# Substitutions in a minibinder for the cyclin-dependent kinases regulatory subunit

The starting design was a 76-residue minibinder that lay across the strands and adjoining loops of its target, the cyclin-dependent kinases regulatory subunit from Dikarya. All complexes were modeled, and all binding outcomes were predictions drawn from them.

Target sequence: MSFRGRQLTDSERVRVFEFQDSIHYSPRYSDDEYEYRHVMLPKAMLKVIPSDYFNSETGTLRILTEDEWRGLGITQSLGWEHYEIHAPEPHILLFKRPVNFGQ

Starting design: QLPLEIYEVDGNTYRVYPNPNASEYSLRELAELDDGTILPATIIEPKESKGRIGKVLLIMDENGELTPIIIERRPR

Predicted complex (target, then binder):
Amino acid sequence: MSFRGRQLTDSERVRVFEFQDSIHYSPRYSDDEYEYRHVMLPKAMLKVIPSDYFNSETGTLRILTEDEWRGLGITQSLGWEHYEIHAPEPHILLFKRPVNFGQ
Amino acid sequence: QLPLEIYEVDGNTYRVYPNPNASEYSLRELAELDDGTILPATIIEPKESKGRIGKVLLIMDENGELTPIIIERRPR
Repeated sequence: MSFRGRQLTDSERVRVFEFQDSIHYSPRYSDDEYEYRHVMLPKAMLKVIPSDYFNSETGTLRILTEDEWRGLGITQSLGWEHYEIHAPEPHILLFKRPVNFGQ
Repeated sequence: QLPLEIYEVDGNTYRVYPNPNASEYSLRELAELDDGTILPATIIEPKESKGRIGKVLLIMDENGELTPIIIERRPR
């Protein structure tokens, strides 16, 4: 796969984007180095996300590239990195960005 | 029932319990707020050992809106 990751097909995108308005975004919080944000997908959305976006051993989403999570319909500014899996709630994605991001 | 955790943050007390009805539409924990409201919640424990953030209690309201409650790492 390219560094952009696995792109959705047109049919996959149609099914996934039906959930776009149900994606919830937490407020940001920070420490000295990073801002953080959590993004919660509707659990039903996991049923239409392609299986190769998942870790087959754990059943959780794998770490996604920027193009991959933007392709799911997650909308946020530049610089965010999907950095950690919260295994108890696999539909919650953990993002971070350097506090001084923006050039 | 005894809570799993009690957090004191910015003058508020959060009592956290297991959610016996955790499901496709709910989260693994419940958070009891000062006014007695009980909401779905999850405890996020970042794997990093550094920084002032120890845990995050993420609380979900009836509209799906998320509130992160920051539990700072105790100084040593």

The binder's strands set Ile44, Leu58, Met60 and Leu66 against a target patch including His38, Met40, Ile92 and Leu94. Binder Ile53, Val56, Pro68 and Ile70 gathered around target Tyr29, while binder Leu27 and Thr42 met target Glu89.

Trial 1. Here Ser26 to Ala with Leu27 to Gly sharply lowered predicted binding. The binder loop lost a backbone hydrogen bond to target Lys43 and most of its contact with target Glu89. Glycine, lacking a side chain, may also have loosened the loop.

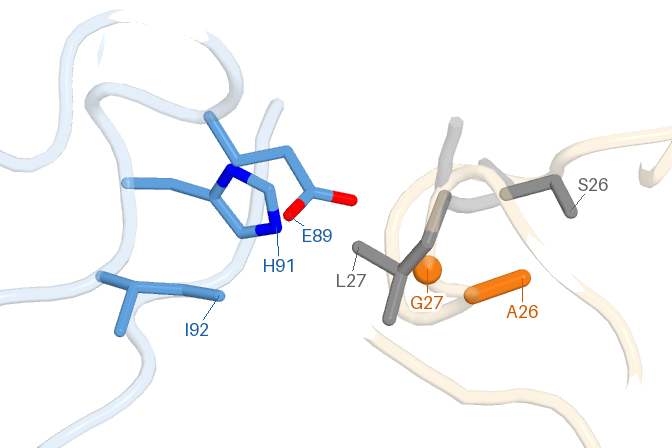
Ser26 to Ala and Leu27 to Gly, with old side chains gray, new ones orange, and target Glu89, His91 and Ile92 blue. In every panel, a dashed line is a polar contact in that particular model; the text follows the consensus of the predictions, so the two can differ.

Trial 2. Arg52 to Ser with Ile70 to Val rendered the binder more potent in the prediction, and this variant became the incumbent, the best design so far. Binder Arg52 had hydrogen-bonded to target Ser30 and leaned on Asp31; serine made a backbone hydrogen bond to that aspartate. Valine stayed against target Tyr29, and the binder loop gained contacts with target Tyr36, Tyr83 and Glu84. Smaller side chains perhaps allowed closer seating.

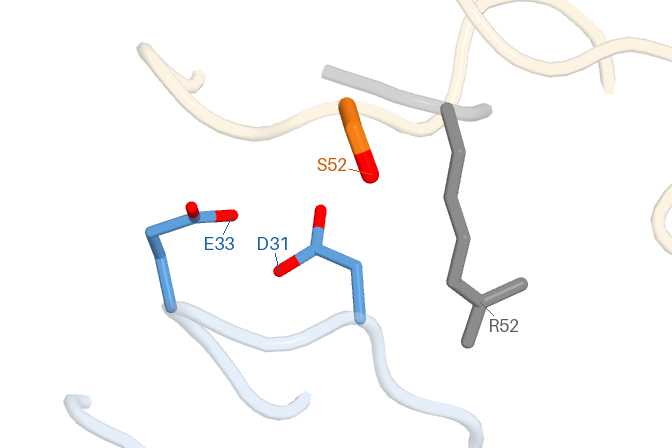
Arg52 to Ser near target Asp31 and Glu33, with the old binder laid onto the new pose.

Trial 3. With Tyr25 to Asn and Lys50 to Pro, affinity was estimated to be close to the incumbent's, and neither was kept. Binder position 25 had no lasting contact either way. Lysine had only grazed target Tyr34, whereas proline nestled against target Tyr34, Tyr36, Tyr83 and Lys96. Binder Glu48 let go of target Glu84, possibly cancelling the gain.

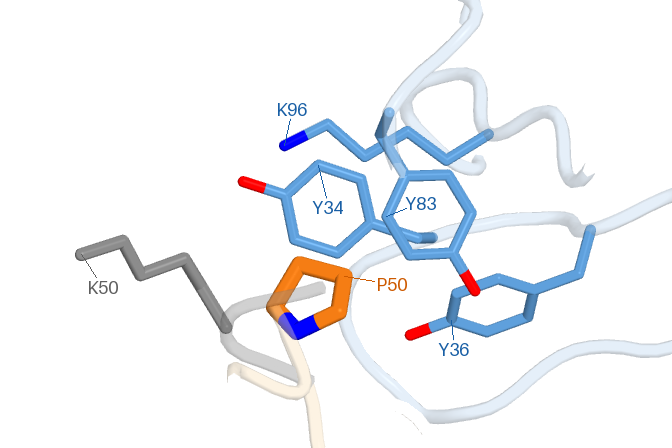
Lys50 to Pro among target Tyr34, Tyr36, Tyr83 and Lys96.

Trial 4. For predicted binding, Arg76 to Lys was neutral and was not retained. The binder's terminal arginine had formed salt bridges with target Asp32 and Glu33, which lysine did not maintain. Such pairs at a chain end probably contributed little.

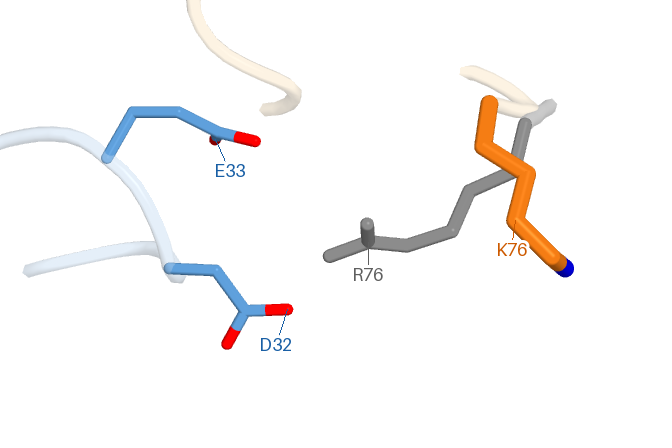
Arg76 to Lys beside target Asp32 and Glu33.

Trial 5. With Leu27 to Ile and Val70 to Tyr included, the binder was expected to fall far short of the incumbent. The old residues had touched target Glu89 and Tyr29, respectively. The variant could not be placed reliably, so its contacts offered no explanation.

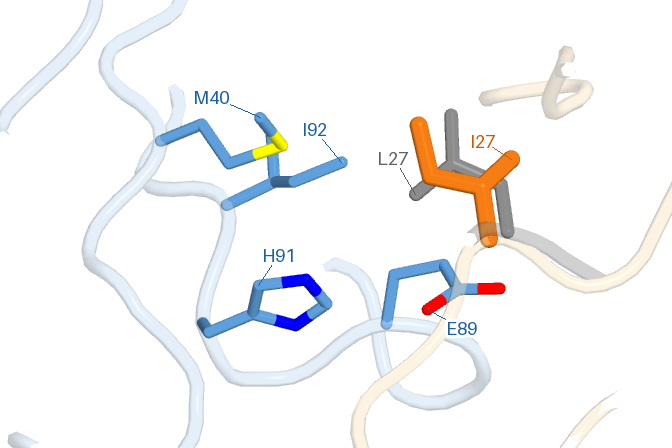
Leu27 to Ile near target Met40, Glu89, His91 and Ile92, with the variant laid onto the earlier design's pose.

Trial 6. Here Ile44 to Leu greatly lowered computed binding. This strand position still touched target His38, His86 and Leu94, but the following binder loop lost packing against target Tyr36 and Tyr83. Isoleucine's branching near the backbone may have helped position that loop.

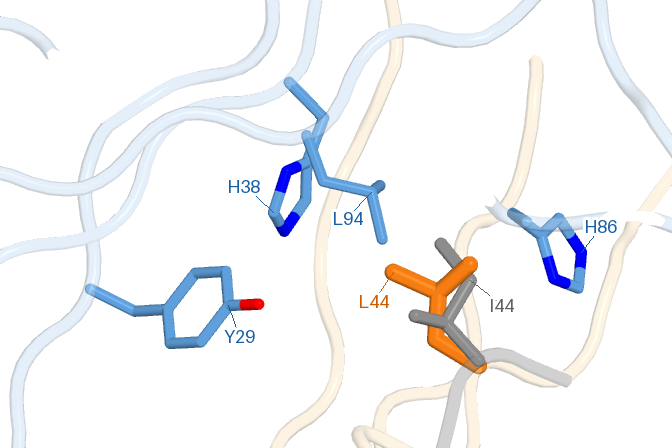
Ile44 to Leu among target Tyr29, His38, His86 and Leu94.

Trial 7. Leu66 to Phe rendered the modeled binder less potent. The ring kept leucine's contacts with target Ser26 and Met40 but lost target His24, suggesting that a flat, larger group fitted this strand position less well.

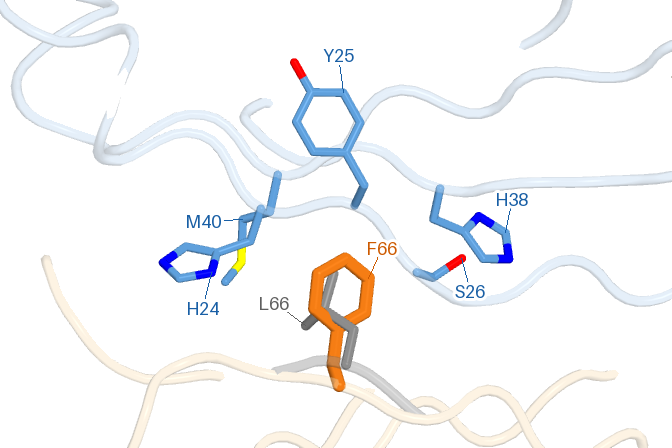
Leu66 to Phe beside target His24, Tyr25, Ser26, His38 and Met40.

Trial 8. The Leu27 to Lys variant's affinity was estimated to be far below the incumbent's. Rather than pairing with target Glu89, where leucine had rested, lysine lay against target Met40. Binder Glu24 and Ser26 also lost contacts with target Lys43, so leucine had probably helped seat the whole loop.

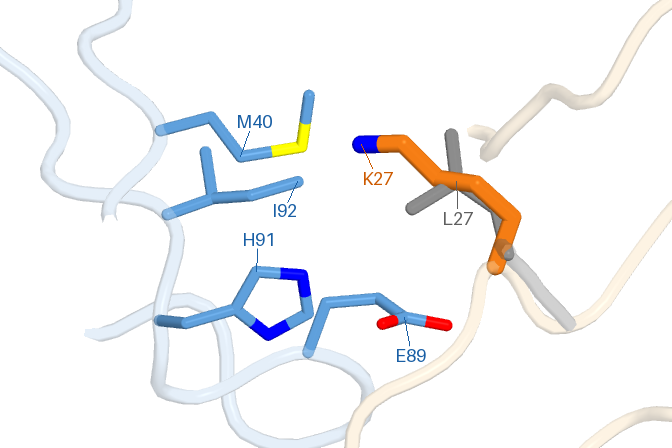
Leu27 to Lys near target Met40, Glu89, His91 and Ile92.

Trial 9. As far as predicted binding went, Glu48 to Lys with Glu65 to Asp was beneficial, and both entered the incumbent. Binder position 48 kept its packing and backbone hydrogen bond with target Glu84, and position 65 still only brushed target His24. A positive charge replacing a negative one beside that glutamate plausibly helped, although neither substitution was tried alone.

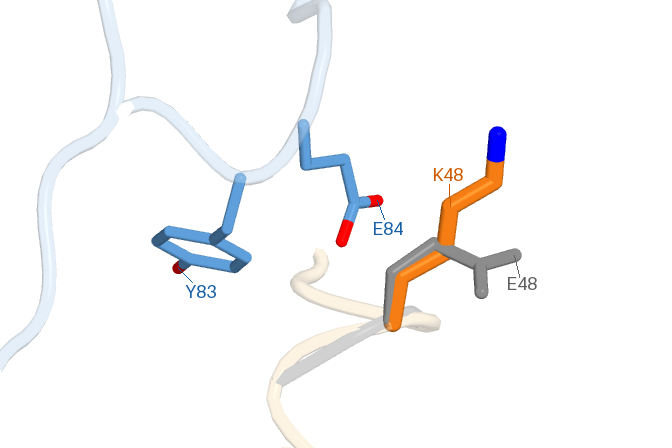
Glu48 to Lys beside target Tyr83 and Glu84.

Trial 10. With Ser23 to Asp included, the binder was expected to track the incumbent closely, and the substitution was dropped. Both loop residues made a backbone hydrogen bond to target Lys43, which may explain why the side chain mattered little.

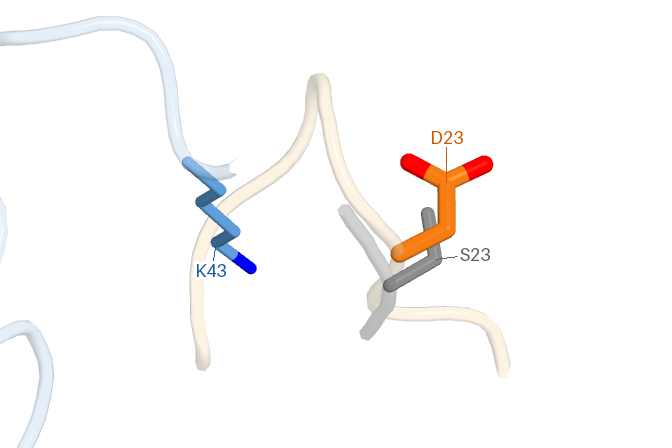
Ser23 to Asp beside target Lys43.

Trial 11. Here Lys48 to Arg with Val70 to Ala steeply lowered predicted binding. Arginine preserved the contacts with target Glu84, but alanine no longer held target Tyr29. Binder Ile44 also left target His38, and binder Leu58 left target Ile92. Lost nonpolar packing seemed the likelier cause, though the substitutions were not separated.

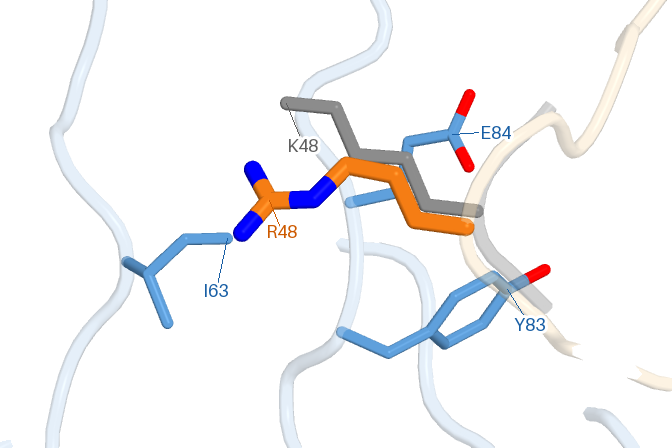
Lys48 to Arg near target Ile63, Tyr83 and Glu84.

Trial 12. Thr42 to His rendered the binder far less potent in the prediction. Like threonine, histidine hydrogen-bonded to target His86 and touched target Glu89. Despite new contacts elsewhere, binder Leu27 came off that glutamate and binder Leu58 off target His38, suggesting that the ring was too bulky for this strand site.

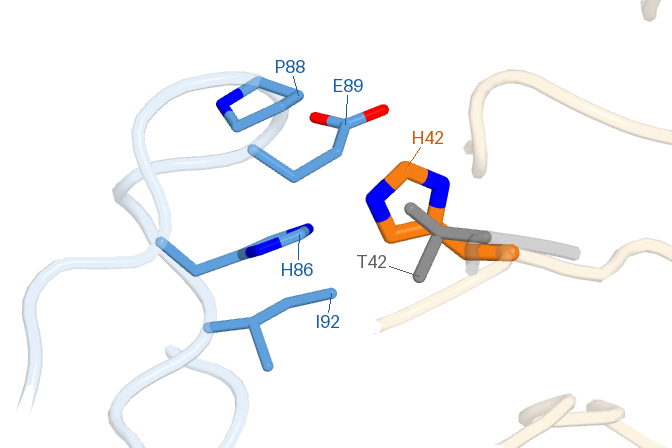
Thr42 to His among target His86, Pro88, Glu89 and Ile92.

Trial 13. With Pro46 to Glu and Met60 to Phe, estimated affinity was much lower than the incumbent's. Glutamate replaced proline's packing against target Tyr83 with a hydrogen bond but approached the like-charged target Glu84. Phenylalanine kept target Met40 and added His24. The binder shifted, and its Lys47 and Lys48 lost their backbone hydrogen bonds to target Glu84. Repulsion, bulk or both could have been responsible.

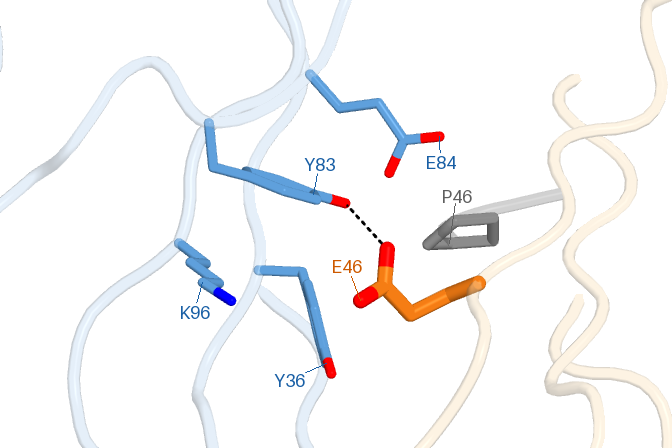
Pro46 to Glu near target Tyr36, Tyr83, Glu84 and Lys96.

Trial 14. For computed binding, Asp65 to Thr was neutral, so aspartate stayed. Its faint contact with target His24 disappeared, and binder Thr42 gained a hydrogen bond to target Glu89. Binder position 65 appeared peripheral.

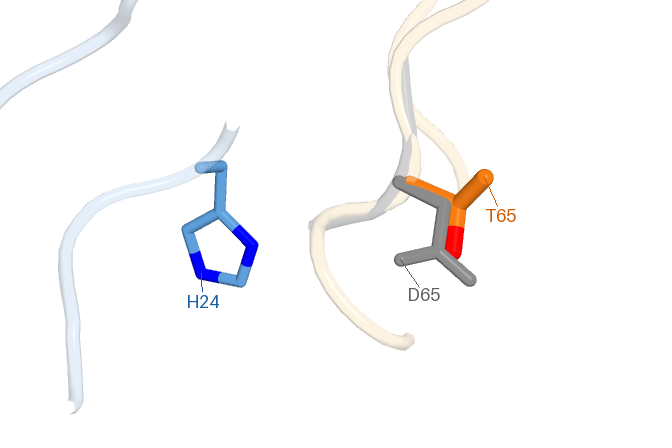
Asp65 to Thr near target His24.

Trial 15. With Leu66 to Ser and Pro68 to Tyr included, the binder was expected to underperform the incumbent badly. Serine traded leucine's packing for a hydrogen bond to target His24. Tyrosine kept proline's contacts and hydrogen-bonded to target Ser26 and His38, but binder Leu58 and Val70 lost their packing. The new polar bonds apparently could not repay the nonpolar losses.

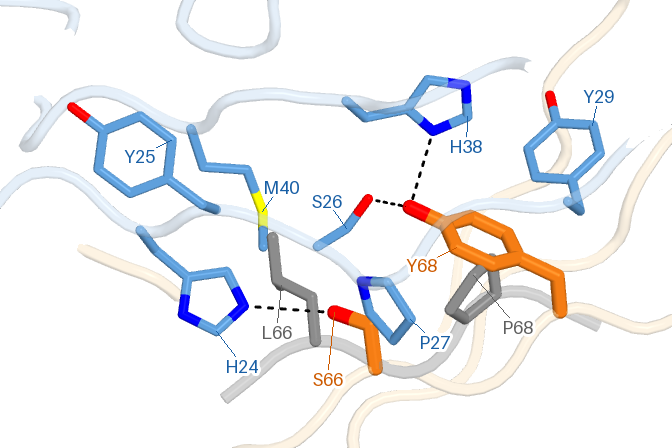
Leu66 to Ser and Pro68 to Tyr beside target His24, Tyr25, Ser26, Pro27, Tyr29, His38 and Met40.

Trial 16. Here Glu29 to Leu raised predicted binding and joined the incumbent. Neither residue at this strand position touched the target consistently. The glutamate had neared target Glu89 in trials 1, 11 and 15, so removing it may have eased repulsion. Binder Thr42 gained a hydrogen bond to target Glu89, though that bond had appeared without benefit in trial 14.

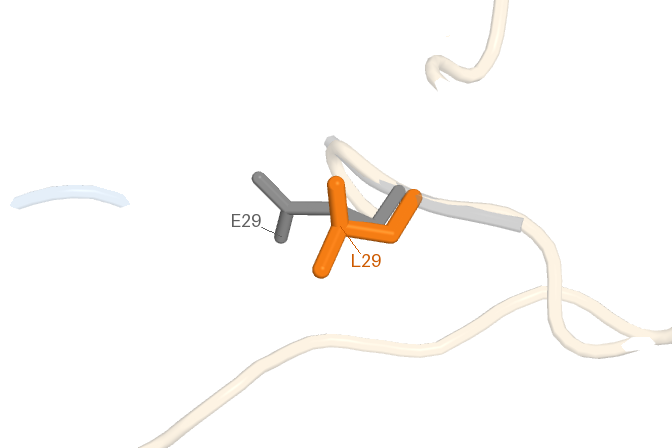
Glu29 to Leu, with no target residue close enough to be drawn.

Trial 17. Leu27 to Ala with Leu66 to Ala rendered the modeled binder much less potent. Binder Ala27 scarcely reached target Glu89, while binder Ala66 kept target Met40 but lost His24 and Ser26. Binder Met60 also slipped off target Met40. Methyl groups were presumably too small at one or both sites.

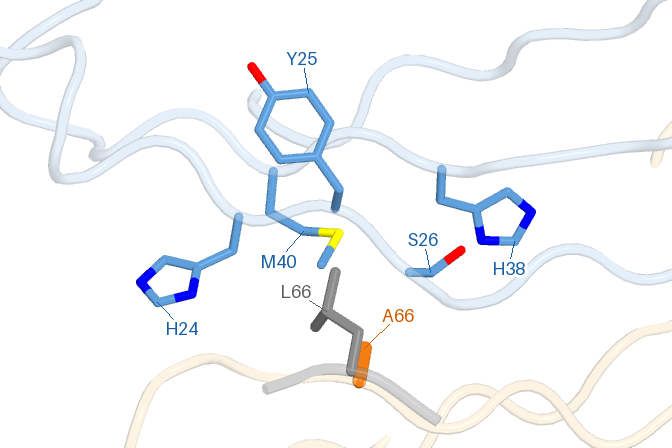
Leu66 to Ala beside target His24, Tyr25, Ser26, His38 and Met40.

The best design came from trial 16 and carried Glu29 to Leu, Glu48 to Lys, Arg52 to Ser, Glu65 to Asp and Ile70 to Val. It was predicted to bind far better than the starting design, with a confidently modeled interface.

Final design: QLPLEIYEVDGNTYRVYPNPNASEYSLRLLAELDDGTILPATIIEPKKSKGSIGKVLLIMDENGDLTPIVIERRPR

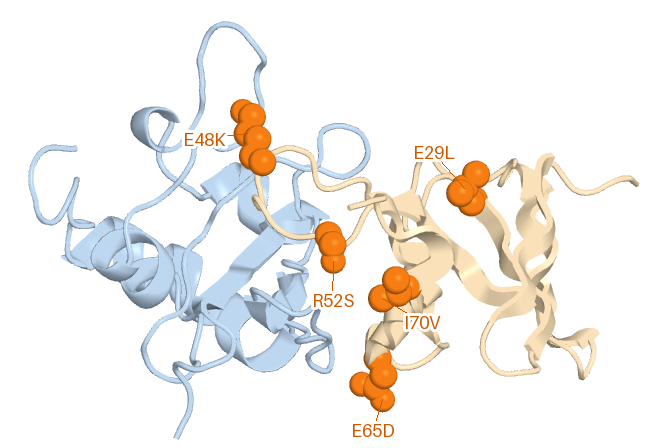
The final complex, with the target pale blue, the binder pale orange and side chains that differ from the start as orange spheres.

Against this target, the predictions favored a closely fitted, mostly nonpolar binder face: Ile44 and Leu58 around target His38, Met60 and Leu66 on target Met40, and Pro68 and Val70 on target Tyr29. Beside target Glu89 they favored binder Leu27 and a small, polar Thr42. The preferred loop rested binder Pro46 on target Tyr83 and made backbone hydrogen bonds to target Asp31 and Glu84. Gains accompanied a small residue at binder position 52 and loss of negative charge at 29 and 48, though only the substitution at 29 was isolated. The predictions disfavored acidic groups near target Glu84 and Glu89, and enlarging, reshaping or cutting the main packing residues down to alanine, even when new hydrogen bonds resulted.